Client: The target is cystatin-B from Cyprinoidei.

Target sequence: MCDIGGWTTEESVTPEVTNICLEVKSDIEEKAGDNFEVYIPLSFASHIVAGTNYVVKVYVGVNKCVHAMIFQALPCNGGELTVNGVQHPKTASEPLIPFDD

Starting binder sequence: SKEEERMAREIMRNLKHQFDMILQHVKLAKMSEEEALDLEKIVVALMLKKARQLIIAKEVIKKINKEIKKFRKRLKKAKKEGEAYLAKLNQ

The two are predicted to dock like this:
């Protein structure tokens, strides 16, 4: 239950977080420098700050994941999604830790 | 309790959704059966971790095992569909 710096612990994605990952797929691919034919969101952690920061783990192939930082604005600001950073390649076993670029 | 039942239903909905995504990749020949089985283990482990954190009754674990059996049957069918899809592309 304890988080670090207000972040939740890593947990499995929900349909809502999955949809966020799908909506920003092209932005993630652009920052990763790759196109992912396999793209299955696995897990996330979140941090609420006048909107919500997410760090997500997405499976993109055999022994390959991406970690991405995504910001979702509050609904009153349109709920706009921004990809702030991408780490690729990562393994599935690497811990999901919020990061800054 | 009513809240525990809601959380259990959410876990099962999320698991089914992730399994459907895996199966779709296999149907389109983007993922092998072996890779899908490896990913099944990862997805199931995440869902079991969530269920344990919520201290949800053994009933959720039983439902997860039932869904694994269904997933594996669907995976065999999805593999055949993927093979047929590749054969059409090579015509």
């Amino acid at each position: 239950m304890c988080d670090i710096g207000g972040w939740t612990t890593e947990e499995s994605v929900t349909p809502e977080v999955t949809n966020i990952c799908l909506e920003v797929k092209s932005d993630i691919e652009e920052k990763a420098g790759d196109n992912f034919e396999v793209y299955i969101p696995l897990s996330f952690a979140s941090h609420i700050v006048a909107g919500t920061n997410y760090v997500v783990k997405v499976y993109v192939g055999v022994n390959k994941c991406v970690h991405a930082m995504i910001f979702q604005a509050l609904p009153c600001n349109g709920g706009e999604l921004t990809v702030n950073g991408v780490q690729h390649p990562k393994t599935a076993s690497e811990p999901l830790i919020p990061f800054d670029d | 309790s009513k809240e525990e039942e809601r959380m259990a239903r959410e876990i099962m909905r999320n698991l089914k959704h992730q399994f459907d995504m895996i199966l779709q990749h296999v149907k389109l020949a983007k993922m092998s059966e072996e890779e899908a089985l490896d990913l099944e283990k990862i997805v199931v482990a995440l869902m079991l971790k969530k269920a344990r954190q919520l201290i949800i009754a053994k009933e959720v674990i039983k439902k997860i095992n039932k869904e694994i059996k269904k997933f594996r049957k669907r995976l065999k069918k999805a593999k055949k569909e993927g093979e047929a899809y590749l054969a059409k592309l090579n015509q």

Consultant: Every structure and binding outcome here is a computed prediction, not a measurement.

Client: If we swap in the L39K variant, does the binder hold onto the target any differently?

Consultant: Yes, it is predicted to lose much of its hold. In the starting design, our template until something beats it, Leu39 on the second helix rests against the target's Ile40 and Tyr59. With lysine, no reliable binding arrangement emerges, probably because a charge is costly to bury against that nonpolar surface.

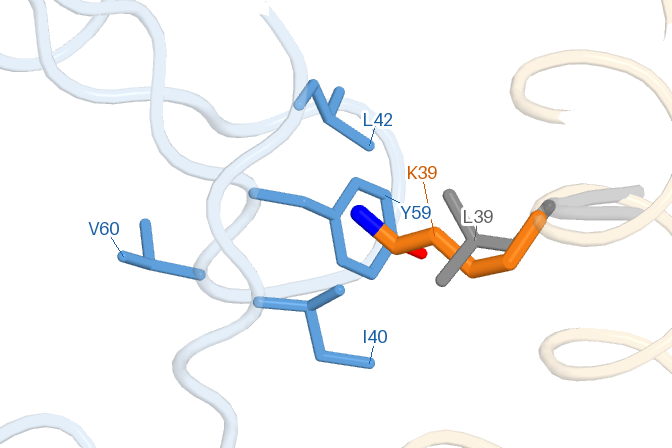
L39K overlaid on the template's pose near target Ile40, Leu42 and Tyr59, with the old side chain gray, the new one orange and target residues blue. Throughout, dashed lines are the polar contacts of just the one model drawn; the description keeps to bonds found in a majority of the models.

Client: Does M31W improve binding, or is it a liability?

Consultant: It's a serious predicted liability. Met31, in a binder loop, only grazes the target's Val38, Ile40 and Tyr59. With tryptophan the binder has no convincing placement, which suggests too little room for a large, rigid ring.

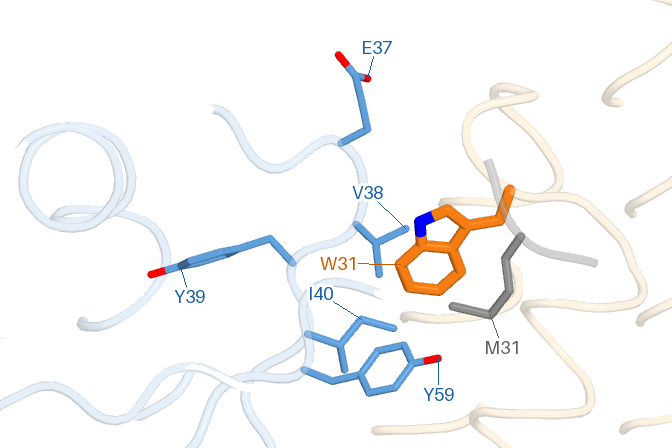
M31W beside target Val38, Ile40 and Tyr59.

Client: Is the M21S variant a weaker or stronger partner for the target?

Consultant: Weaker, the prediction says. Met21 on the binder's first helix lies against target Thr18 and Pro41, whereas serine just brushes target Ile40. The binder's His17 and Ile22 also lose their packing, and its His25 loses a hydrogen bond to the backbone of target Tyr39. Methionine's bulk seems to help seat the whole helix.

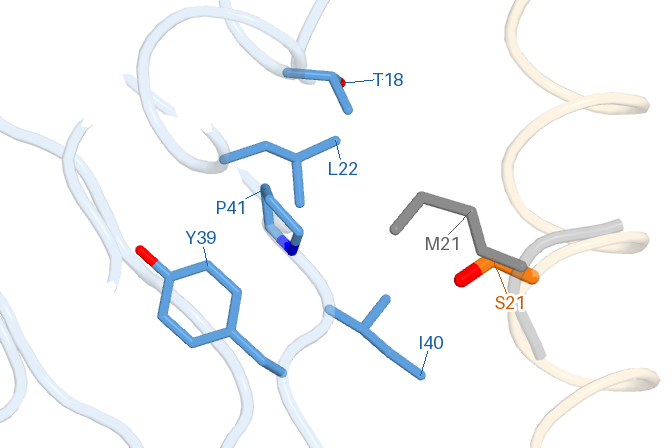
M21S near target Thr18, Ile40 and Pro41.

Client: With M21Y+H25R+E35V+L46Q, does the binder hold on any differently?

Consultant: Yes, its predicted hold is far poorer, with no dependable pose. Besides Met21, the binder gives up His25, which touches target Val38 and Ile40; Glu35, which hydrogen-bonds to target Tyr59 and the Val62 backbone; and Leu46, which meets target Leu42 and Ser43. This round cannot apportion the blame.

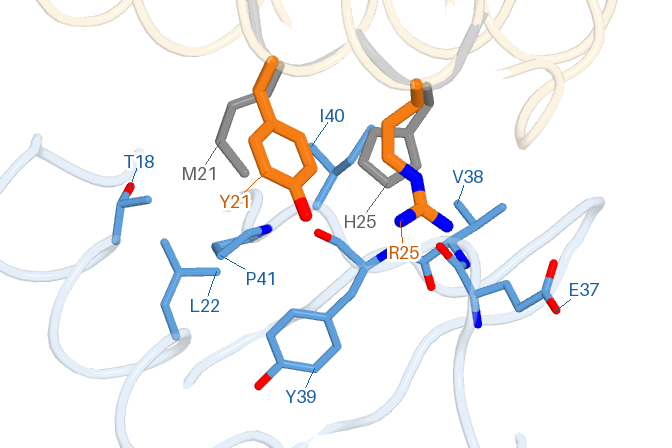
M21Y and H25R overlaid on the template's pose near target Thr18, Val38, Ile40 and Pro41.

Client: Does K50R help binding or hurt it?

Consultant: Neither; it's predicted to be neutral. The binder's Lys50 forms a salt bridge with target Glu11, and arginine, also long and positive, keeps it. The template retains lysine.

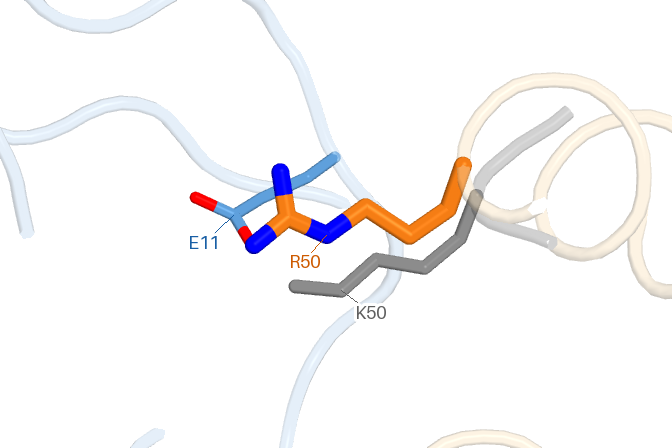
K50R beside target Glu11.

Client: Does R13N make a weaker or stronger partner?

Consultant: Neither, as modelled. Binder Arg13 leans on target Pro15, while asparagine finds no lasting contact. That packing appears to contribute little.

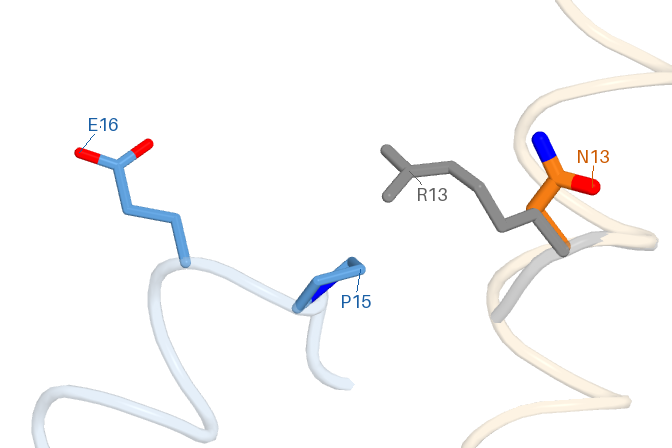
R13N near target Pro15 and Glu16.

Client: If we swap in I42V, does the hold change?

Consultant: Not really; the prediction is much as before. Binder Ile42 skims the target's Leu42 and Ala92, and the shorter valine skims only that leucine. There was probably little packing to lose.

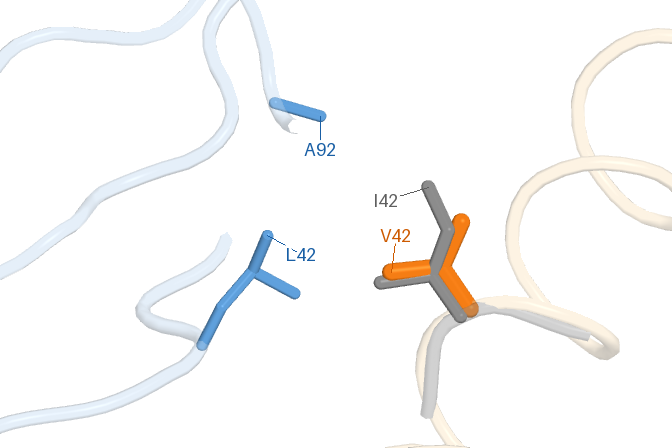
I42V near target Leu42 and Ala92.

Client: Is M47E an improvement or a liability?

Consultant: A major liability in the prediction. Binder Met47 sits against target Ser12, and the glutamate variant cannot be placed with confidence. A negative charge may be poorly accommodated at this spot, through partial burial or nearness to the target's Glu10 and Glu11.

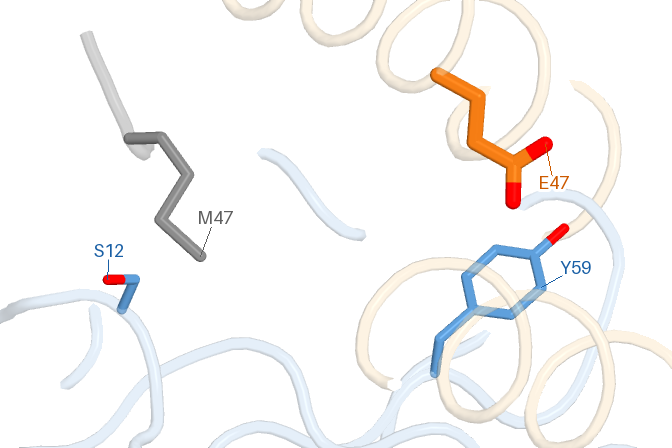
M47E overlaid on the template's pose, with target Ser12 and Tyr59.

Client: Is the I22R variant a weaker or stronger partner?

Consultant: Much weaker, by prediction. Binder Ile22 makes a hydrophobic contact with target Ile40, and arginine leaves no trustworthy complex. As with L39K, the likely trouble is a long, charged side chain on a nonpolar patch.

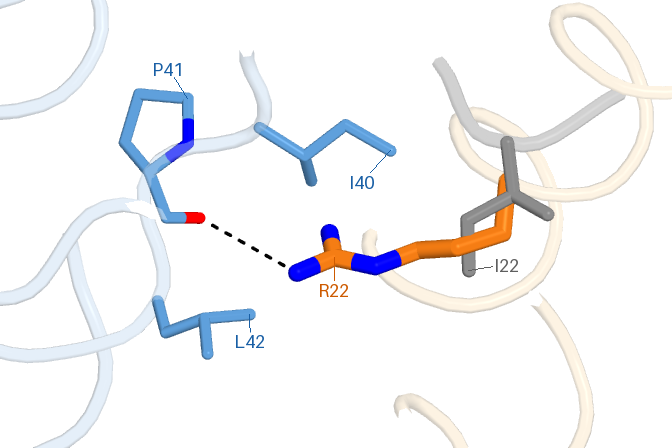
I22R near target Ile40, Pro41 and Leu42.

Client: Does L46R change how the binder holds on?

Consultant: Yes, it is predicted to hold on far better. Where binder Leu46 lay against target Leu42 and Ser43, arginine reaches target Glu10 and Ser12 and forms a salt bridge with the glutamate. That pairing plausibly outweighs having the target's positive Lys57 nearby. Binder His17 also gains a hydrogen bond to target Thr18, and binder Gln18 gains one to the backbone of target Leu42, although binder Ile22 slips off target Ile40. This variant becomes the template.

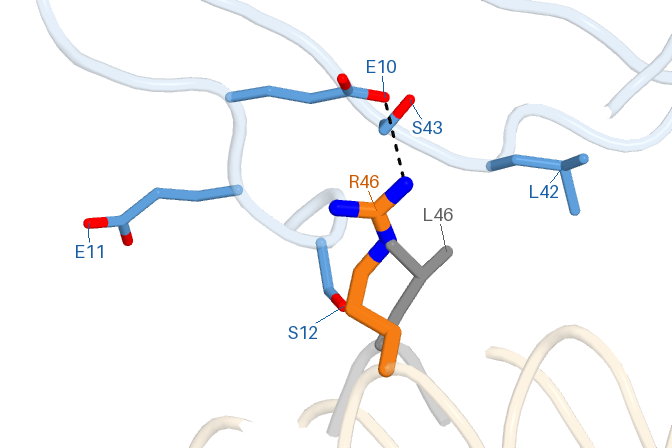
L46R among target Glu10, Ser12, Leu42 and Ser43.

Client: Does E35I improve binding, or is it a liability?

Consultant: It's a large predicted liability. Binder Glu35 hydrogen-bonds to the target's Tyr59 and Val62 backbone. Isoleucine can make neither bond and hardly reaches the tyrosine. Binder Met31 also loses its contact with that ring, while binder Ile22 returns to target Ile40. This edge of the hydrophobic patch seems to need a hydrogen-bond acceptor.

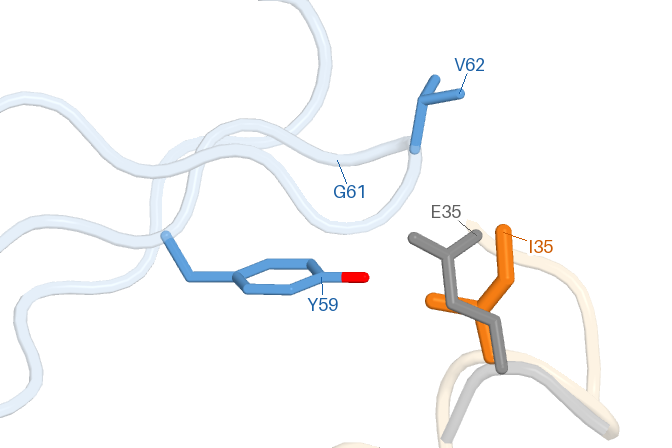
E35I near target Tyr59, Gly61 and Val62.

Client: Is the K30E variant weaker or stronger?

Consultant: Apparently neither, going by the prediction. Lys30 in the binder's loop lightly touches target Glu37 and Val38. Glutamate settles against that same Glu37 despite their like charges, and binder His17 loses its hydrogen bond to target Thr18. Water around the loop may soften the repulsion. The template keeps Lys30.

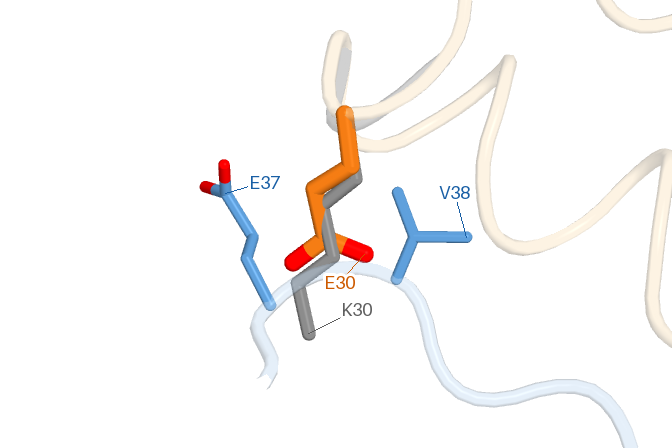
K30E beside target Glu37 and Val38.

Client: If we swap in N14L+Q18V+M21W+K30N, is the hold any different?

Consultant: Yes, the computed hold falls sharply, and no clear pose remains. In the template, Asn14 meets target Thr14, Met21 meets target Thr18, and Gln18 touches target Val13 while bonding to the target backbone at Pro41 and Leu42. Binder Lys30 is marginal. Reshaping so much of the first helix could spoil its fit, but no single mutation is isolated.

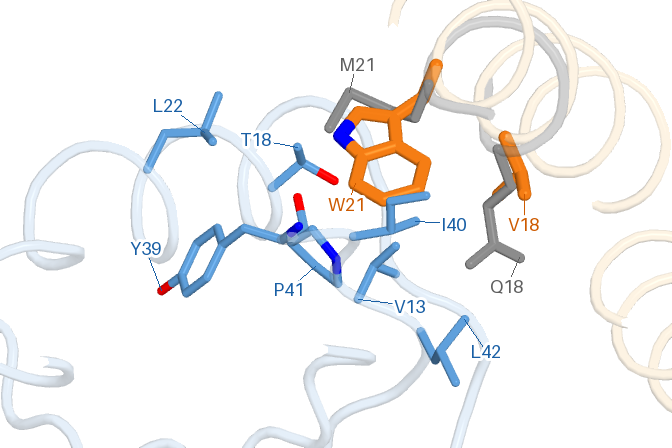
Q18V and M21W overlaid on the template's pose near target Val13, Thr18, Pro41 and Leu42.

Client: Does M31I help binding or hurt it?

Consultant: It improves predicted binding. Binder Met31 rests on target Tyr59 in this template, whereas isoleucine rests on target Val38. A compact, branched side chain may suit a space that tryptophan would overfill. Binder Arg46 also picks up target Glu11 and is no longer close to target Lys57. In exchange, binder Glu35 stops packing against target Tyr59, though their hydrogen bond stays, and binder Leu39 leaves target Ile40. Ile31 joins Arg46 in the template.

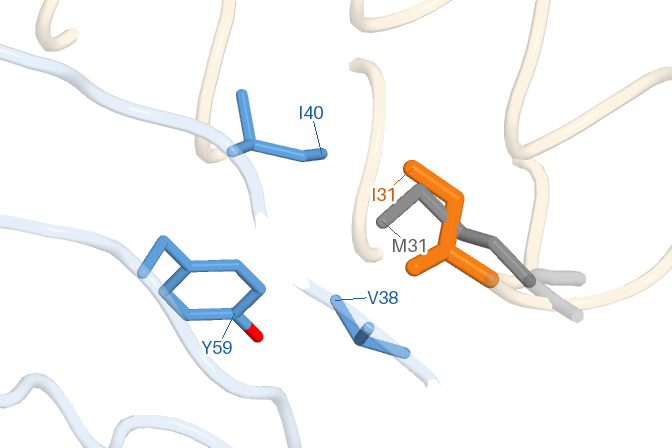
M31I near target Val38, Ile40 and Tyr59.

Client: Does K27R make a weaker or stronger partner?

Consultant: Neither, as computed. At this position on the binder's first helix, neither lysine nor arginine keeps steady contact with the target, and the charge is unchanged. The template stays as it is.

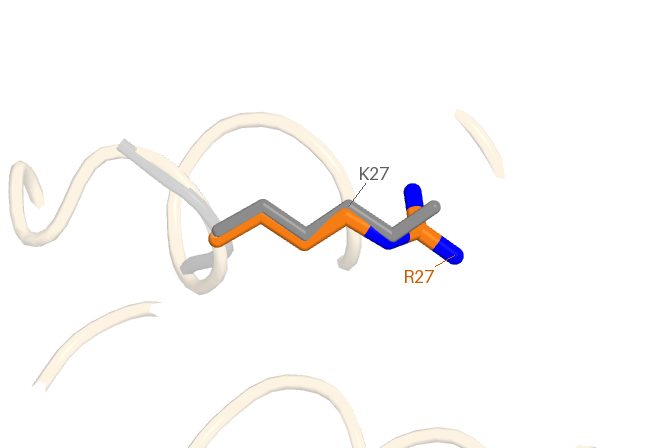
K27R, with no target residue close enough to be drawn.

Client: On the present template, does L39K alter the hold?

Consultant: Yes, it is expected to weaken it greatly. Binder Leu39 now nestles against target Leu42 and Tyr59, and lysine again leaves no credible pose. The gains elsewhere apparently cannot offset a charge in this hydrophobic contact.

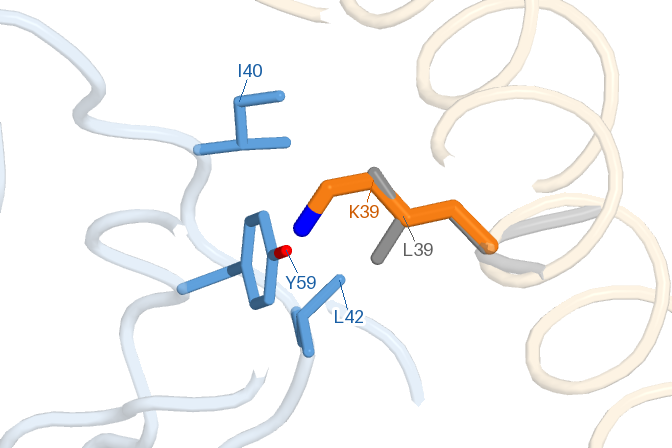
L39K overlaid on the template's pose near target Ile40, Leu42 and Tyr59.

Client: Is N14M an improvement or a liability?

Consultant: A severe liability, the prediction says. Binder Asn14 fits against target Thr14. Methionine only grazes target Ser12, Val13 and Thr14, and binder Met47 loses its contact with that serine. A short, polar side chain may suit this target loop better, though these modest changes don't fully explain so large a drop.

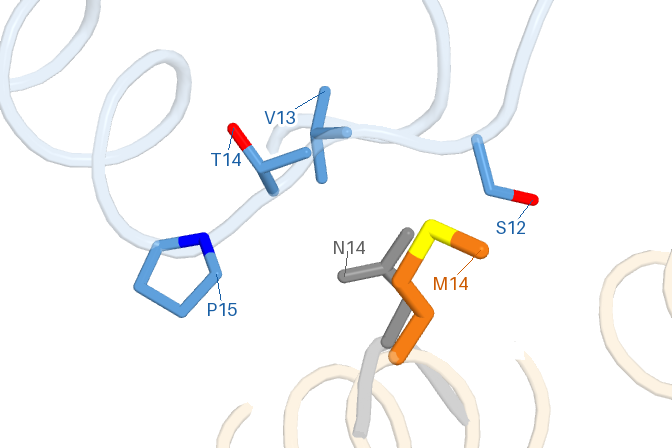
N14M near target Ser12, Val13 and Thr14.

Client: Is Q18S+M47A+L48K+K50E a weaker or stronger partner?

Consultant: Stronger, as modelled. Binder Lys50 scarcely reaches target Glu11 in the template, whereas Glu50 hydrogen-bonds to both the side chain and backbone of target Ser12. Binder Ser18 gives up glutamine's bonds to target Ser12, Pro41 and Leu42, and just brushes target Val13. Binder Ala47 keeps only a trace of methionine's contact with target Ser12, and binder position 48 has no steady contact before or after.

Packing also grows between binder Asn14 and target Val13, binder Met21 and target Ile40, and binder Arg46 and target Glu10. The smaller side chains may make room for the glutamate, but the credit belongs to the group. All four mutations enter the template.

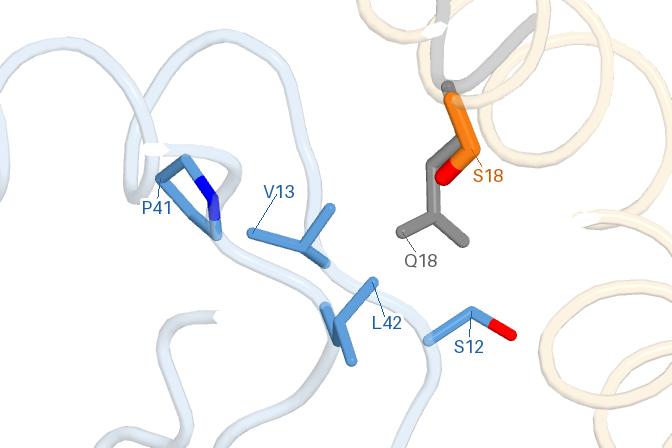
Q18S near target Ser12, Val13, Pro41 and Leu42.

Client: With H25F+E35R+L39V+A47I, does the binder hold on any differently?

Consultant: Yes, it is predicted to hold far less well, with no settled pose. On the binder, Phe25 cannot make histidine's bond to the target's Tyr39 backbone, Arg35 reverses the charge facing target Tyr59 and Val62, Val39 shortens the reach toward target Leu42 and Tyr59, and Ile47 adds bulk near target Ser12. The E35I round makes losing Glu35 a suspect, but any of them could contribute.

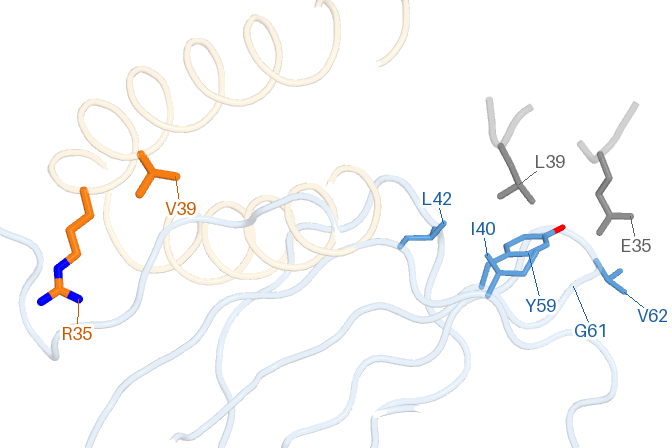
E35R and L39V overlaid on the template's pose near target Leu42, Tyr59 and Val62.

Client: Which design is best overall?

Consultant: The one carrying Q18S+M31I+L46R+M47A+L48K+K50E. It is predicted to bind far better than the start, and its interface is modelled with confidence.

Its sequence is: SKEEERMAREIMRNLKHSFDMILQHVKLAKISEEEALDLEKIVVARAKKEARQLIIAKEVIKKINKEIKKFRKRLKKAKKEGEAYLAKLNQ

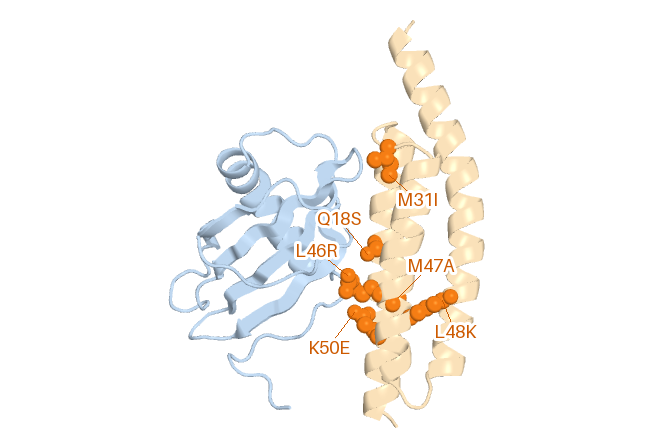
The whole final complex, with the target pale blue, the binder pale orange and side chains that differ from the start as orange spheres.

Client: What does this target want from a binder?

Consultant: The predictions favor medium-sized hydrophobic side chains over the target's Val38, Ile40, Pro41, Leu42 and Tyr59, supplied by the binder's Met21, Ile31 and Leu39. Around that patch they favor hydrogen bonding, most clearly from binder Glu35 to target Tyr59 and the Val62 backbone. Binder His17 and His25 bond to target Thr18 and the Tyr39 backbone respectively, though neither is tested alone.

Along the target's loop from Glu10 to Thr14, they favor polar partners. Binder Arg46, paired with target Glu10, brings the largest predicted gain, and binder Asn14 is much preferred to methionine. Binder Glu50 bonds to target Ser12, but is supported only in company with Ser18, Ala47 and Lys48.

On the binder, the predictions argue against positive charge at positions 22 and 39, glutamate at 47, a bulky ring at 31, shrinking Met21 to serine, and a hydrophobic replacement for Glu35. Positions 13, 27, 30 and 42 tolerate the single mutations tried, with no predicted gain.